Client: The target is a helix-turn-helix domain protein from Brucella thiophenivorans: MLILLTSCINGSKQSFGKNLAINPKMRHRILAYIDDNLTDPQLKPRSIQQHFNVSRSHLYRSFEPDGGVAKVIRDKRLRLAYRLLIETQGKQPSLKEITYHCGFPDASQFTKTFKKHYGITPKNARETRG

The starting nanobody is: QVQLVESGGGLVQAGGSLRLSCAASRRSSVIKAFAWFRQAPGKEREFVAKIALSSGSTTYGDSVKGRFTISRDNAEYLVYLQMDSLKPEDTAVYYCAADLVAGPGTEPRRFYYWGQGTQVTVSS

The two are predicted to dock like this:
Amino acid sequence: MLILLTSCINGSKQSFGKNLAINPKMRHRILAYIDDNLTDPQLKPRSIQQHFNVSRSHLYRSFEPDGGVAKVIRDKRLRLAYRLLIETQGKQPSLKEITYHCGFPDASQFTKTFKKHYGITPKNARETRG
Amino acid sequence: QVQLVESGGGLVQAGGSLRLSCAASRRSSVIKAFAWFRQAPGKEREFVAKIALSSGSTTYGDSVKGRFTISRDNAEYLVYLQMDSLKPEDTAVYYCAADLVAGPGTEPRRFYYWGQGTQVTVSS
């Protein structure tokens, strides 16, 4: 991004810097907010837009390299769920408990999403670590 | 599984002080905050105080603000609740709880690990 500012001196070329400007401070604030509220089932792209008073387009552009902010939330919830599954010895939390406390809408969605991400079911991941 | 164990409860006269402790049975990379809740007979659990482990940021319930202090020992997963200027209305079972995120939310649903509680009784 460093040098292309010279190509935007005139109107459309001047917008080159604006089009490529990602607000690192705003992105950082959104990521911190996601981390602070990760387990809240109401944490969604729309709730982020409302909290930060940012447009849908701005939120999309801020997280386009990540595949979208919804994917960021889902992947972080899956990582948390994985850590809960493998840290348990003896009495283990139910998959329903993990689903609930990680902020997933239901156990079927959790299992499907987990398997897509890790290649194995939550049950199998627990059994190999148990 | 992480277990939370409270201690330090007891009987104290109004105006007195108590210090509660909460110990986690082992370190856990998923715990991001600790909190205290209390429950008097016939009442719902009430939020008392929360401390975020990374920032040390604290939040207090309105009924205890200025009288209670939550603190922690960073190296040991030990959490304390200093209770000063105690009132009969503070009589309750006090629970330690752990949150998997550090944000300001205080609803009981949010907390994953819970202790069994310690009784605090404040006599007039």
């Amino acid at each position: 991004m460093l040098i292309l500012l010279t190509s935007c001196i005139n109107g459309s070329k001047q917008s080159f810097g604006k089009n490529l400007a990602i607000n690192p401070k705003m992105r950082h604030r959104i990521l911190a907010y996601i981390d602070d509220n990760l387990t809240d089932p109401q944490l969604k792209p729309r709730s982020i837009q409302q909290h930060f008073n940012v447009s849908r387009s701005h939120l999309y552009r801020s997280f386009e390299p990540d595949g979208g902010v919804a994917k960021v939330i889902r992947d972080k919830r899956l990582r948390l769920a994985y850590r809960l599954l493998i840290e348990t010895q003896g009495k283990q939390p139910s998959l329903k408990e993990i689903t609930y406390h990680c902020g997933f809408p239901d156990a079927s969605q959790f299992t499907k999403t987990f398997k897509k991400h890790y290649g194995i079911t939550p049950k199998n991941a627990r059994e190999t670590r148990g | 599984q992480v277990q939370l164990v409270e201690s330090g409860g007891g009987l104290v006269q109004a105006g007195g002080s108590l210090r509660l402790s909460c110990a986690a049975s082992r370190r856990s990379s998923v715990i991001k905050a600790f909190a205290w809740f209390r429950q008097a007979p016939g009442k719902e659990r009430e939020f008392v105080a929360k401390i975020a482990l990374s920032s040390g940021s604290t939040t207090y319930g309105d009924s205890v603000k200025g009288r209670f202090t939550i603190s922690r020992d960073n190296a040991e997963y030990l959490v304390y609740l200093q209770m000063d200027s105690l009132k009969p209305e503070d009589t309750a079972v006090y629970y330690c709880a752990a949150d998997l995120v550090a944000g300001p939310g205080t609803e009981p649903r949010r907390f994953y690990y819970w202790g069994q509680g310690t009784q605090v009784t404040v006599s007039s």

Consultant: All structures and outcomes here are computed, with binding judged from modelled interfaces rather than measured.

Client: Numbering each chain sequentially, the first round changes the binder's CDR3: V to N at position 101 and P to F at position 104. How does it fare?

Consultant: It ranks better and becomes the working design. Binder V101 lies against the target's D36 and L38, whereas N101 hydrogen-bonds to target T39 and the backbone of N37, suggesting that this polar patch suits an amide. Neither residue at 104 makes steady contact. The pose shifts: binder S54 and A102 gain hydrogen bonds to target D36 as G103 and R110 lose theirs. Neither mutation can take sole credit.

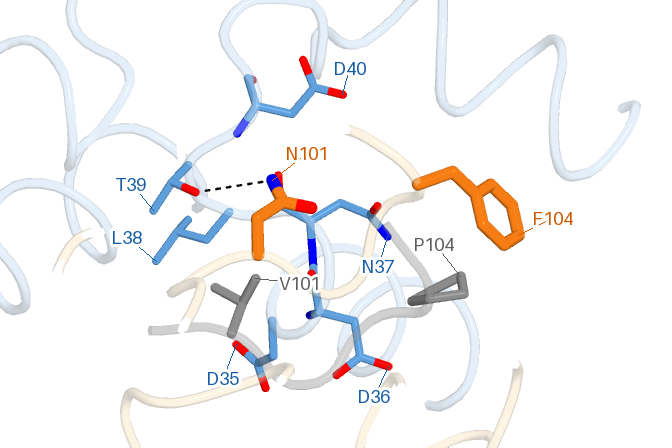
V to N at position 101 and P to F at position 104 near target D36 to T39, with old side chains gray, new ones orange and target residues blue. Dashes in these pictures mark polar contacts in a single prediction; the text goes by what most predictions agree on, which may be fewer bonds.

Client: What about S to D at position 54, in CDR2, with Y to K at position 112, in CDR3?

Consultant: That ranks far worse, and the binder cannot be placed reliably. In the working design, S54 hydrogen-bonds to target D36, and Y112 rests against target L84, P93 and H101. Putting an acid beside an acid and a charge on a largely nonpolar surface could each be costly.

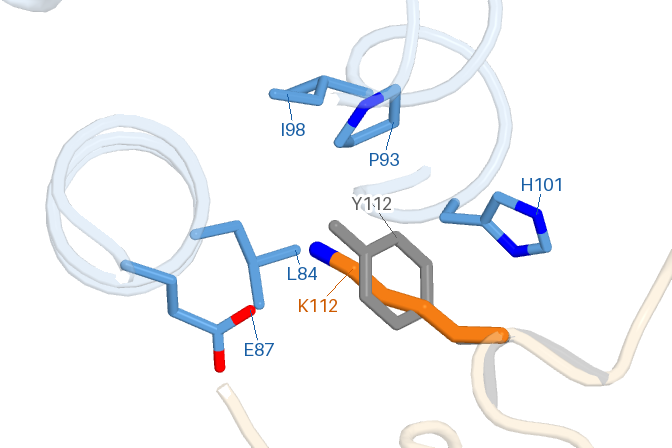
Y to K at position 112, overlaid on the earlier pose, with target L84, P93 and H101.

Client: And N to T at position 101 with R to S at position 109, both in CDR3?

Consultant: The pair is predicted to be very harmful, leaving no dependable pose. Threonine may be too short to reproduce the binder asparagine's bonds to target N37 and T39, and serine lacks the long chain that R109 lays against target Y100.

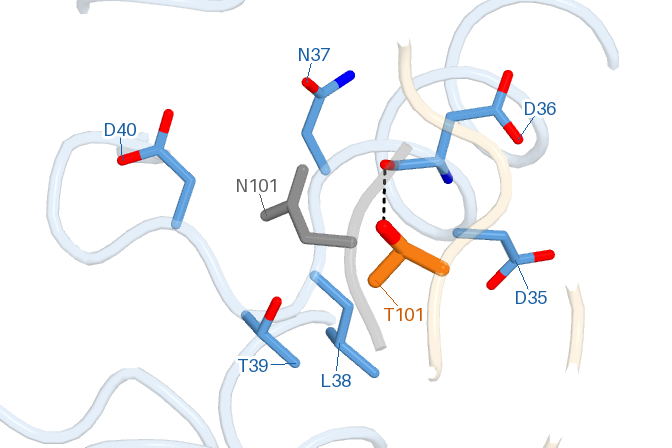
N to T at position 101, with target N37, L38 and T39.

Client: Next come S to K at position 29, in CDR1, L to S at position 100 and G to S at position 103.

Consultant: Together they rank far worse, with the binding mode uncertain. Binder S29 hydrogen-bonds to target R83, which would probably repel a lysine. Binder L100 offers target L80 a hydrophobic partner that serine cannot replace. Binder G103 only grazes target D36 and N37, so its part is unclear.

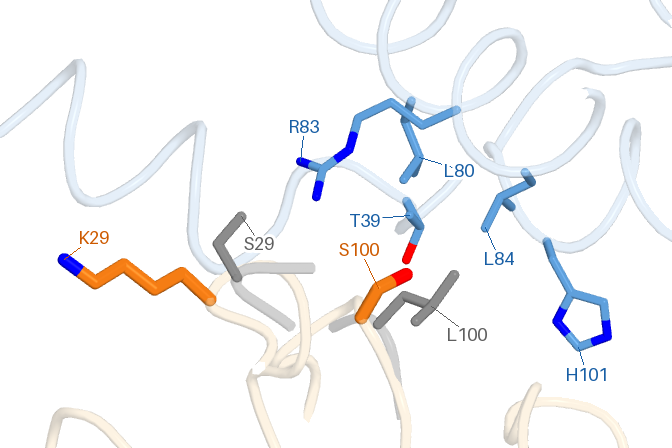
L to S at position 100 and S to K at position 29, overlaid on the earlier pose, with target L80, R83 and L84.

Client: How about R to K at positions 109 and 110, plus Y to P at position 112?

Consultant: This variant ranks far worse and has no trustworthy pose. Binder R109 leans on target Y100, while R110 only skims target Y100 and H101. The lysines preserve charge, so I suspect the proline, which removes the ring covering target L84, P93 and H101 and constrains the backbone.

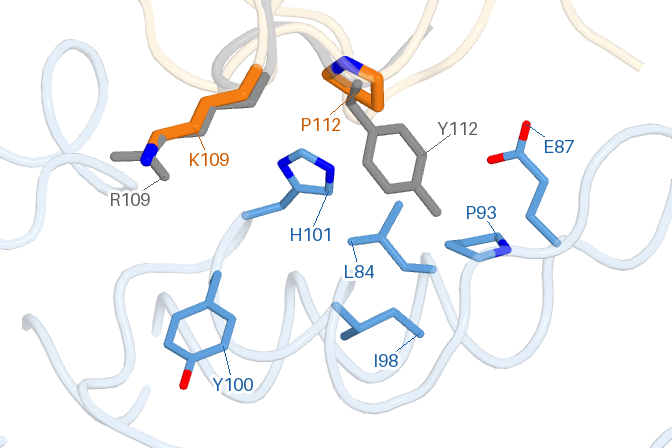
Y to P at position 112 and R to K at position 109, with target L84, P93, Y100 and H101.

Client: What does Y to L at position 113, at the end of CDR3, do alone?

Consultant: It is predicted to be very harmful. Binder Y113 lies against target E87 and hydrogen-bonds to it, while leucine makes no lasting contact. The bond from binder N101 to target T39 also disappears. Tyrosine's reach and hydroxyl seem well matched to that glutamate.

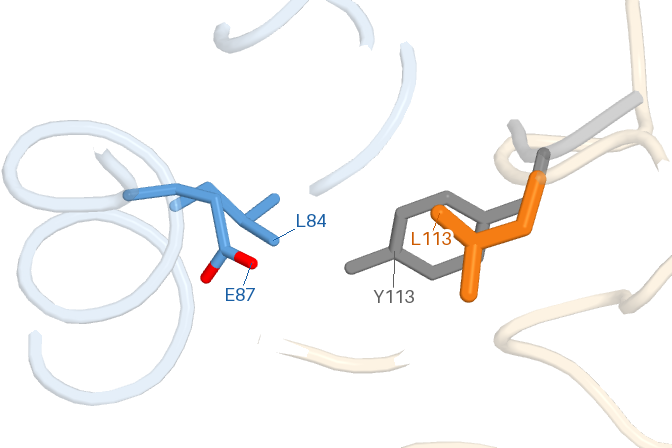
Y to L at position 113, with target L84 and E87.

Client: And S to D at position 29?

Consultant: That ranks better, so D29 joins the working design. The binder's hydrogen bond to target R83 becomes a salt bridge. With no other mutation involved, pairing that arginine with a negative charge is the likely reason.

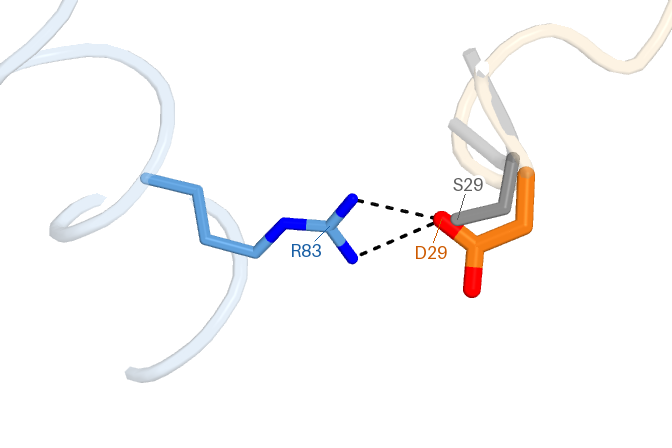
S to D at position 29, with target R83.

Client: Suppose N to T at position 101 comes with Y to D at position 112.

Consultant: The result ranks far worse, with no well-defined complex. Binder N101 contacts target N37 and bonds to T39, and Y112 covers target L84, P93, I98 and H101. Threonine may miss the polar partners, and a small charged aspartate is a poor substitute on that hydrophobic patch.

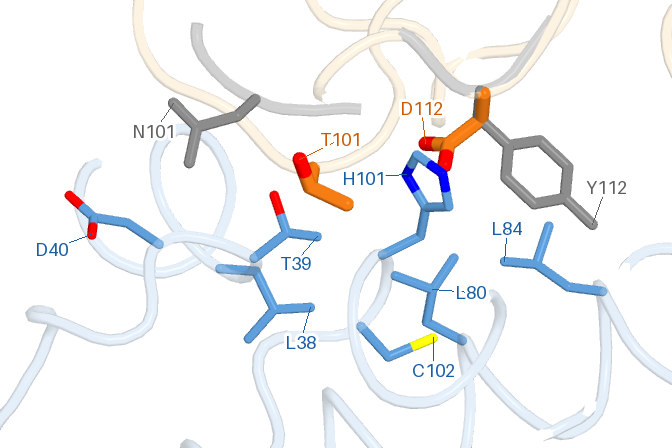
N to T at position 101 and Y to D at position 112, overlaid on the earlier pose, with target T39, L84 and H101.

Client: This round has A to L at position 102, F to Y at position 111 and Y to N at position 112, all in CDR3.

Consultant: They are predicted to be very harmful, and the pose becomes unreliable. Binder A102 sits against target D36, hydrogen-bonded backbone to backbone, where leucine may crowd it. Asparagine at 112 gives up the ring over target L84. Binder F111 only brushes target H101, so contacts say little about that mutation.

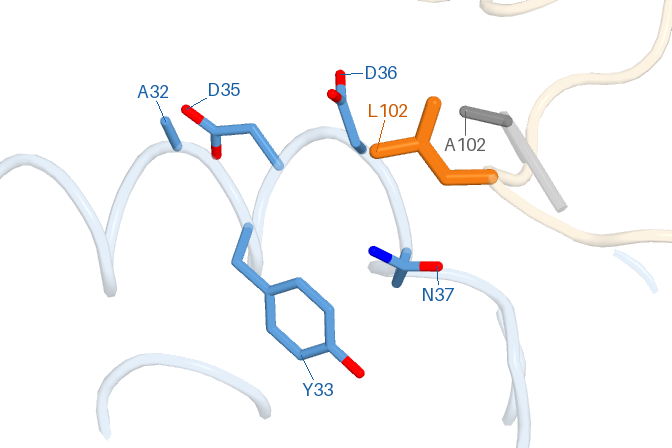
A to L at position 102, overlaid on the earlier pose, with target D35, D36 and N37.

Client: What of D to E at position 29, S to N at position 54 and Y to P at position 113?

Consultant: The combination ranks worse. Binder E29 keeps the salt bridge to target R83, but N54 loses the serine's bond to target D36, and P113 loses the tyrosine's hold on target E87. In a shifted pose, binder R26 pairs with E87, while binder A102 lets go of D36. The losses apparently outweigh the gains.

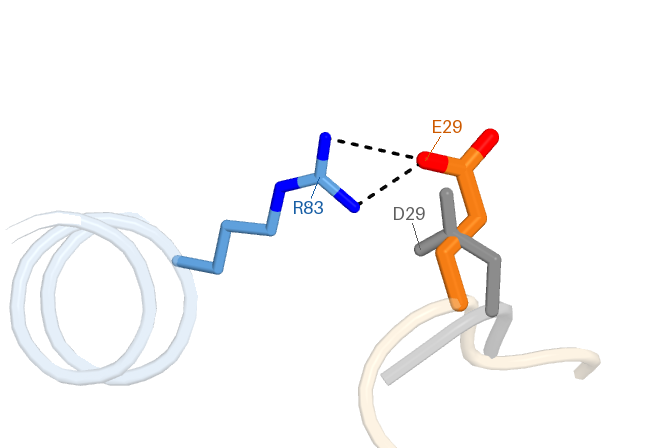
D to E at position 29, with the old binder overlaid on the new pose, beside target R83.

Client: Now take V to D at position 30, in CDR1, G to N at position 103 and Y to L at position 112.

Consultant: This ranks worse. Binder D30 stays against target L80 and forms a salt bridge with R83, but binder D29 loses its own, so the bridge merely moves. Binder N103 gains a hydrogen bond to target N37. Leucine at 112 keeps target L84 and H101 but not P93 and I98, and binder Y113 releases target E87. New contacts elsewhere, including binder F104 with target P41, seem not to compensate.

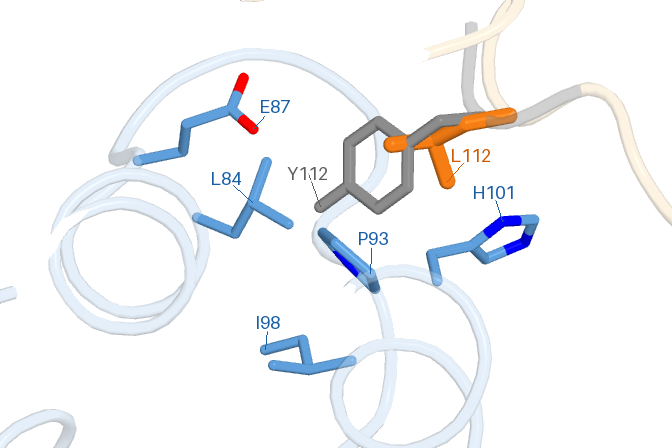
Y to L at position 112, with target L84, P93, I98 and H101.

Client: How do D to I at position 29 and R to M at position 109 turn out?

Consultant: They rank far worse, without a credible pose. Isoleucine cannot make the binder's salt bridge to target R83. Methionine might still lie against target Y100, but lacks arginine's charge and hydrogen-bond donors. Either could contribute.

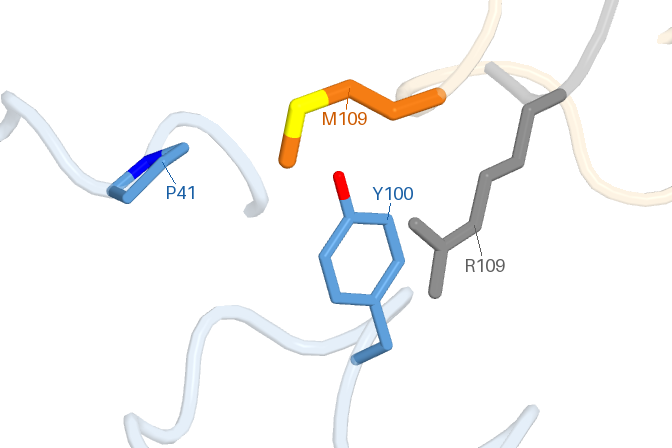
R to M at position 109, with target P41 and Y100.

Client: And S to D at position 54, with Y to W at position 112?

Consultant: The prediction is that they are very harmful. Binder W112 keeps the tyrosine's contacts with target L84, P93, I98 and H101, and binder R109 gains a backbone hydrogen bond to H101. But D54 replaces a bond to target D36 with a close approach of negative charges. Repulsion is the clearer suspect, though tryptophan is not tested alone.

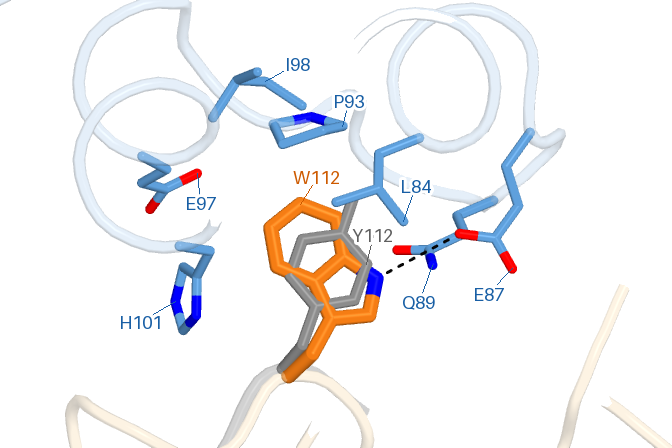
Y to W at position 112, with target L84, P93, I98 and H101.

Client: What happens with S to R at position 54, D to G at position 99 and T to N at position 106?

Consultant: The set ranks better and carries into the working design. Where serine offers a hydrogen bond, binder R54 forms a salt bridge with target D36 and lies along A32 and D36. Binder V30 gains contact with target R83, and F104 with P41, while N101 slips off target N37. Charge pairing is a plausible cause, but CDR3 positions 99 and 106, without steady contacts before or after, could help by shaping the loop.

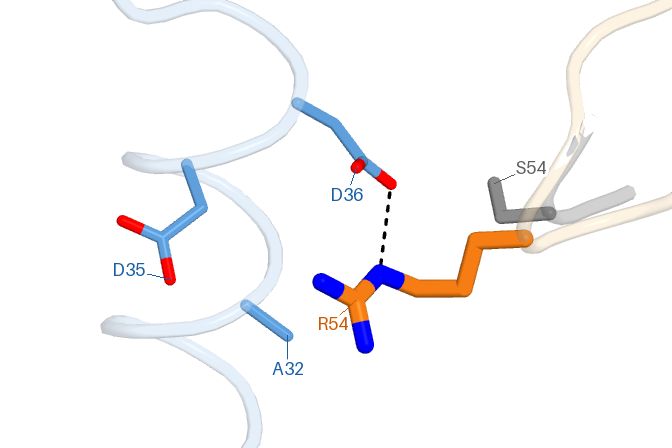
S to R at position 54, with target A32, D35 and D36.

Client: What about Y to Q at position 112 by itself?

Consultant: It ranks far worse, and no convincing pose remains. Binder Y112 rests on target L84 and H101, and a flexible polar chain probably cannot replace its broad, flat surface.

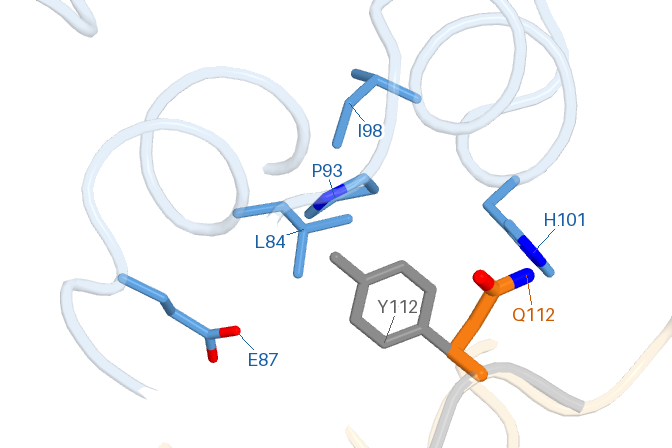
Y to Q at position 112, overlaid on the earlier pose, with target L84, P93 and H101.

Client: And Y to L at position 112 by itself?

Consultant: That too is predicted to be very harmful. Leucine keeps target L84 and H101 and adds P93, but binder Y113 loses its bond to target E87, V30 leaves target R83, and binder L100 moves from target L80 to H101. Hydrophobicity alone seems insufficient; the ring may also help position its neighbours.

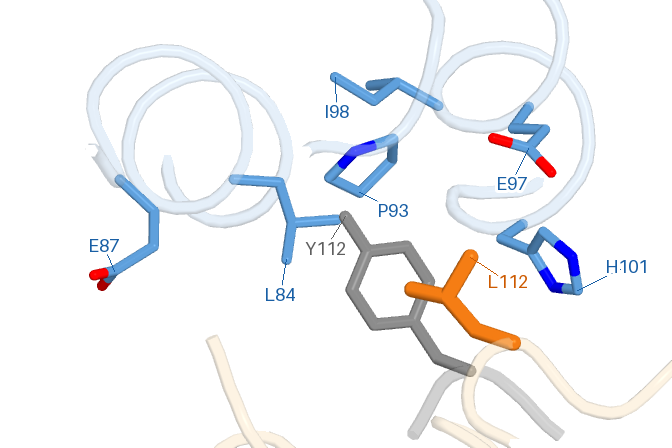
Y to L at position 112, with target L84, E87, P93 and H101.

Client: How does A to H at position 102 do?

Consultant: It ranks worse. Binder H102 hardly reaches target D36, losing alanine's close fit and backbone bond. Binder V30, R54 and L100 also lose contact with target R83, A32 and L80, respectively. As with leucine here, extra bulk may keep the loop from sitting close.

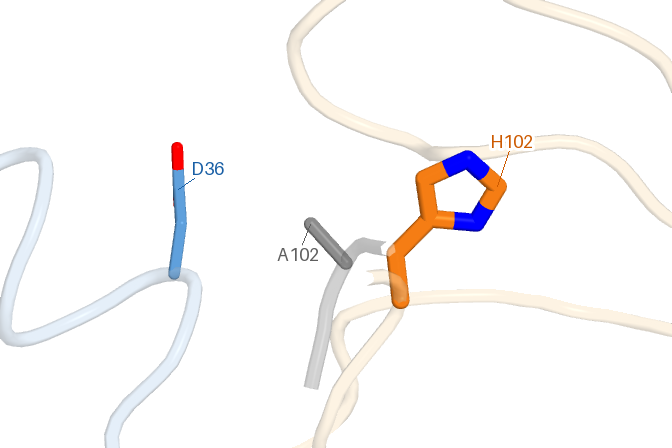
A to H at position 102, with target D36.

Client: What about F to A at position 104, with R to L at positions 109 and 110?

Consultant: These are predicted to be harmful. Binder F104 by now rests against target D40 and P41, which alanine does not reach. Both binder arginines lie against target Y100 and hydrogen-bond to it, whereas the leucines only graze target Y100 and H101. Binder R54 also leaves target A32. The cost cannot be divided among the mutations.

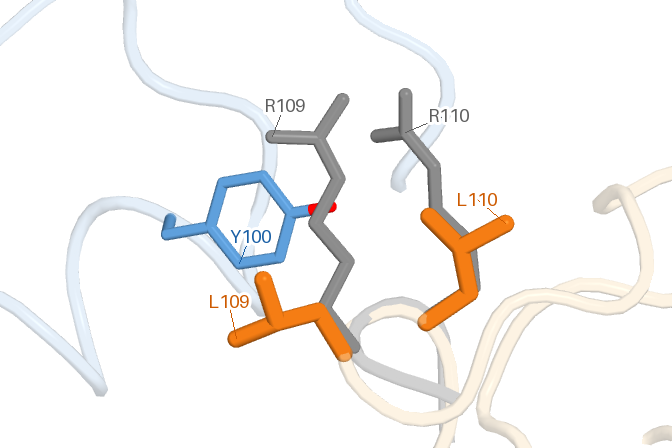
R to L at positions 109 and 110, with target Y100.

Client: Which design is best overall?

Consultant: The working design, which ranks far better than the start and has a confidently predicted interface. It carries S to D at position 29, S to R at 54, D to G at 99, V to N at 101, P to F at 104 and T to N at 106.

Its sequence is: QVQLVESGGGLVQAGGSLRLSCAASRRSDVIKAFAWFRQAPGKEREFVAKIALRSGSTTYGDSVKGRFTISRDNAEYLVYLQMDSLKPEDTAVYYCAAGLNAGFGNEPRRFYYWGQGTQVTVSS

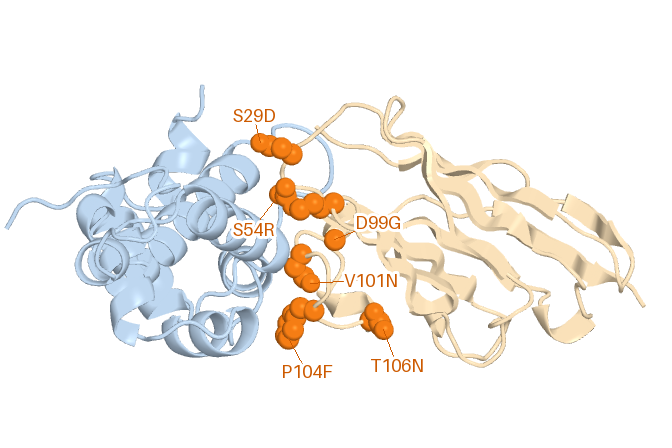
The whole final complex, with the target pale blue, the binder pale orange and side chains that differ from the start as orange spheres.

Client: So what does this target want from a binder?

Consultant: The predictions favor complementary charges: an acid at binder position 29 for target R83 and, less cleanly isolated, arginine at 54 for target D36. They favor tyrosine at binder 112, over target L84 and H101, and at 113, bonded to target E87. Small alanine at binder 102 appears to let the backbone meet target D36.

With evidence only from combined mutations, they also favor binder N101 for target T39, nonpolar V30 and L100 for target L80, F104 for target P41, and arginines at 109 and 110 for target Y100.

They argue against an acid at binder 54, a basic or hydrophobic residue at 29, bulk at 102, and above all replacing either tyrosine with a nonaromatic side chain.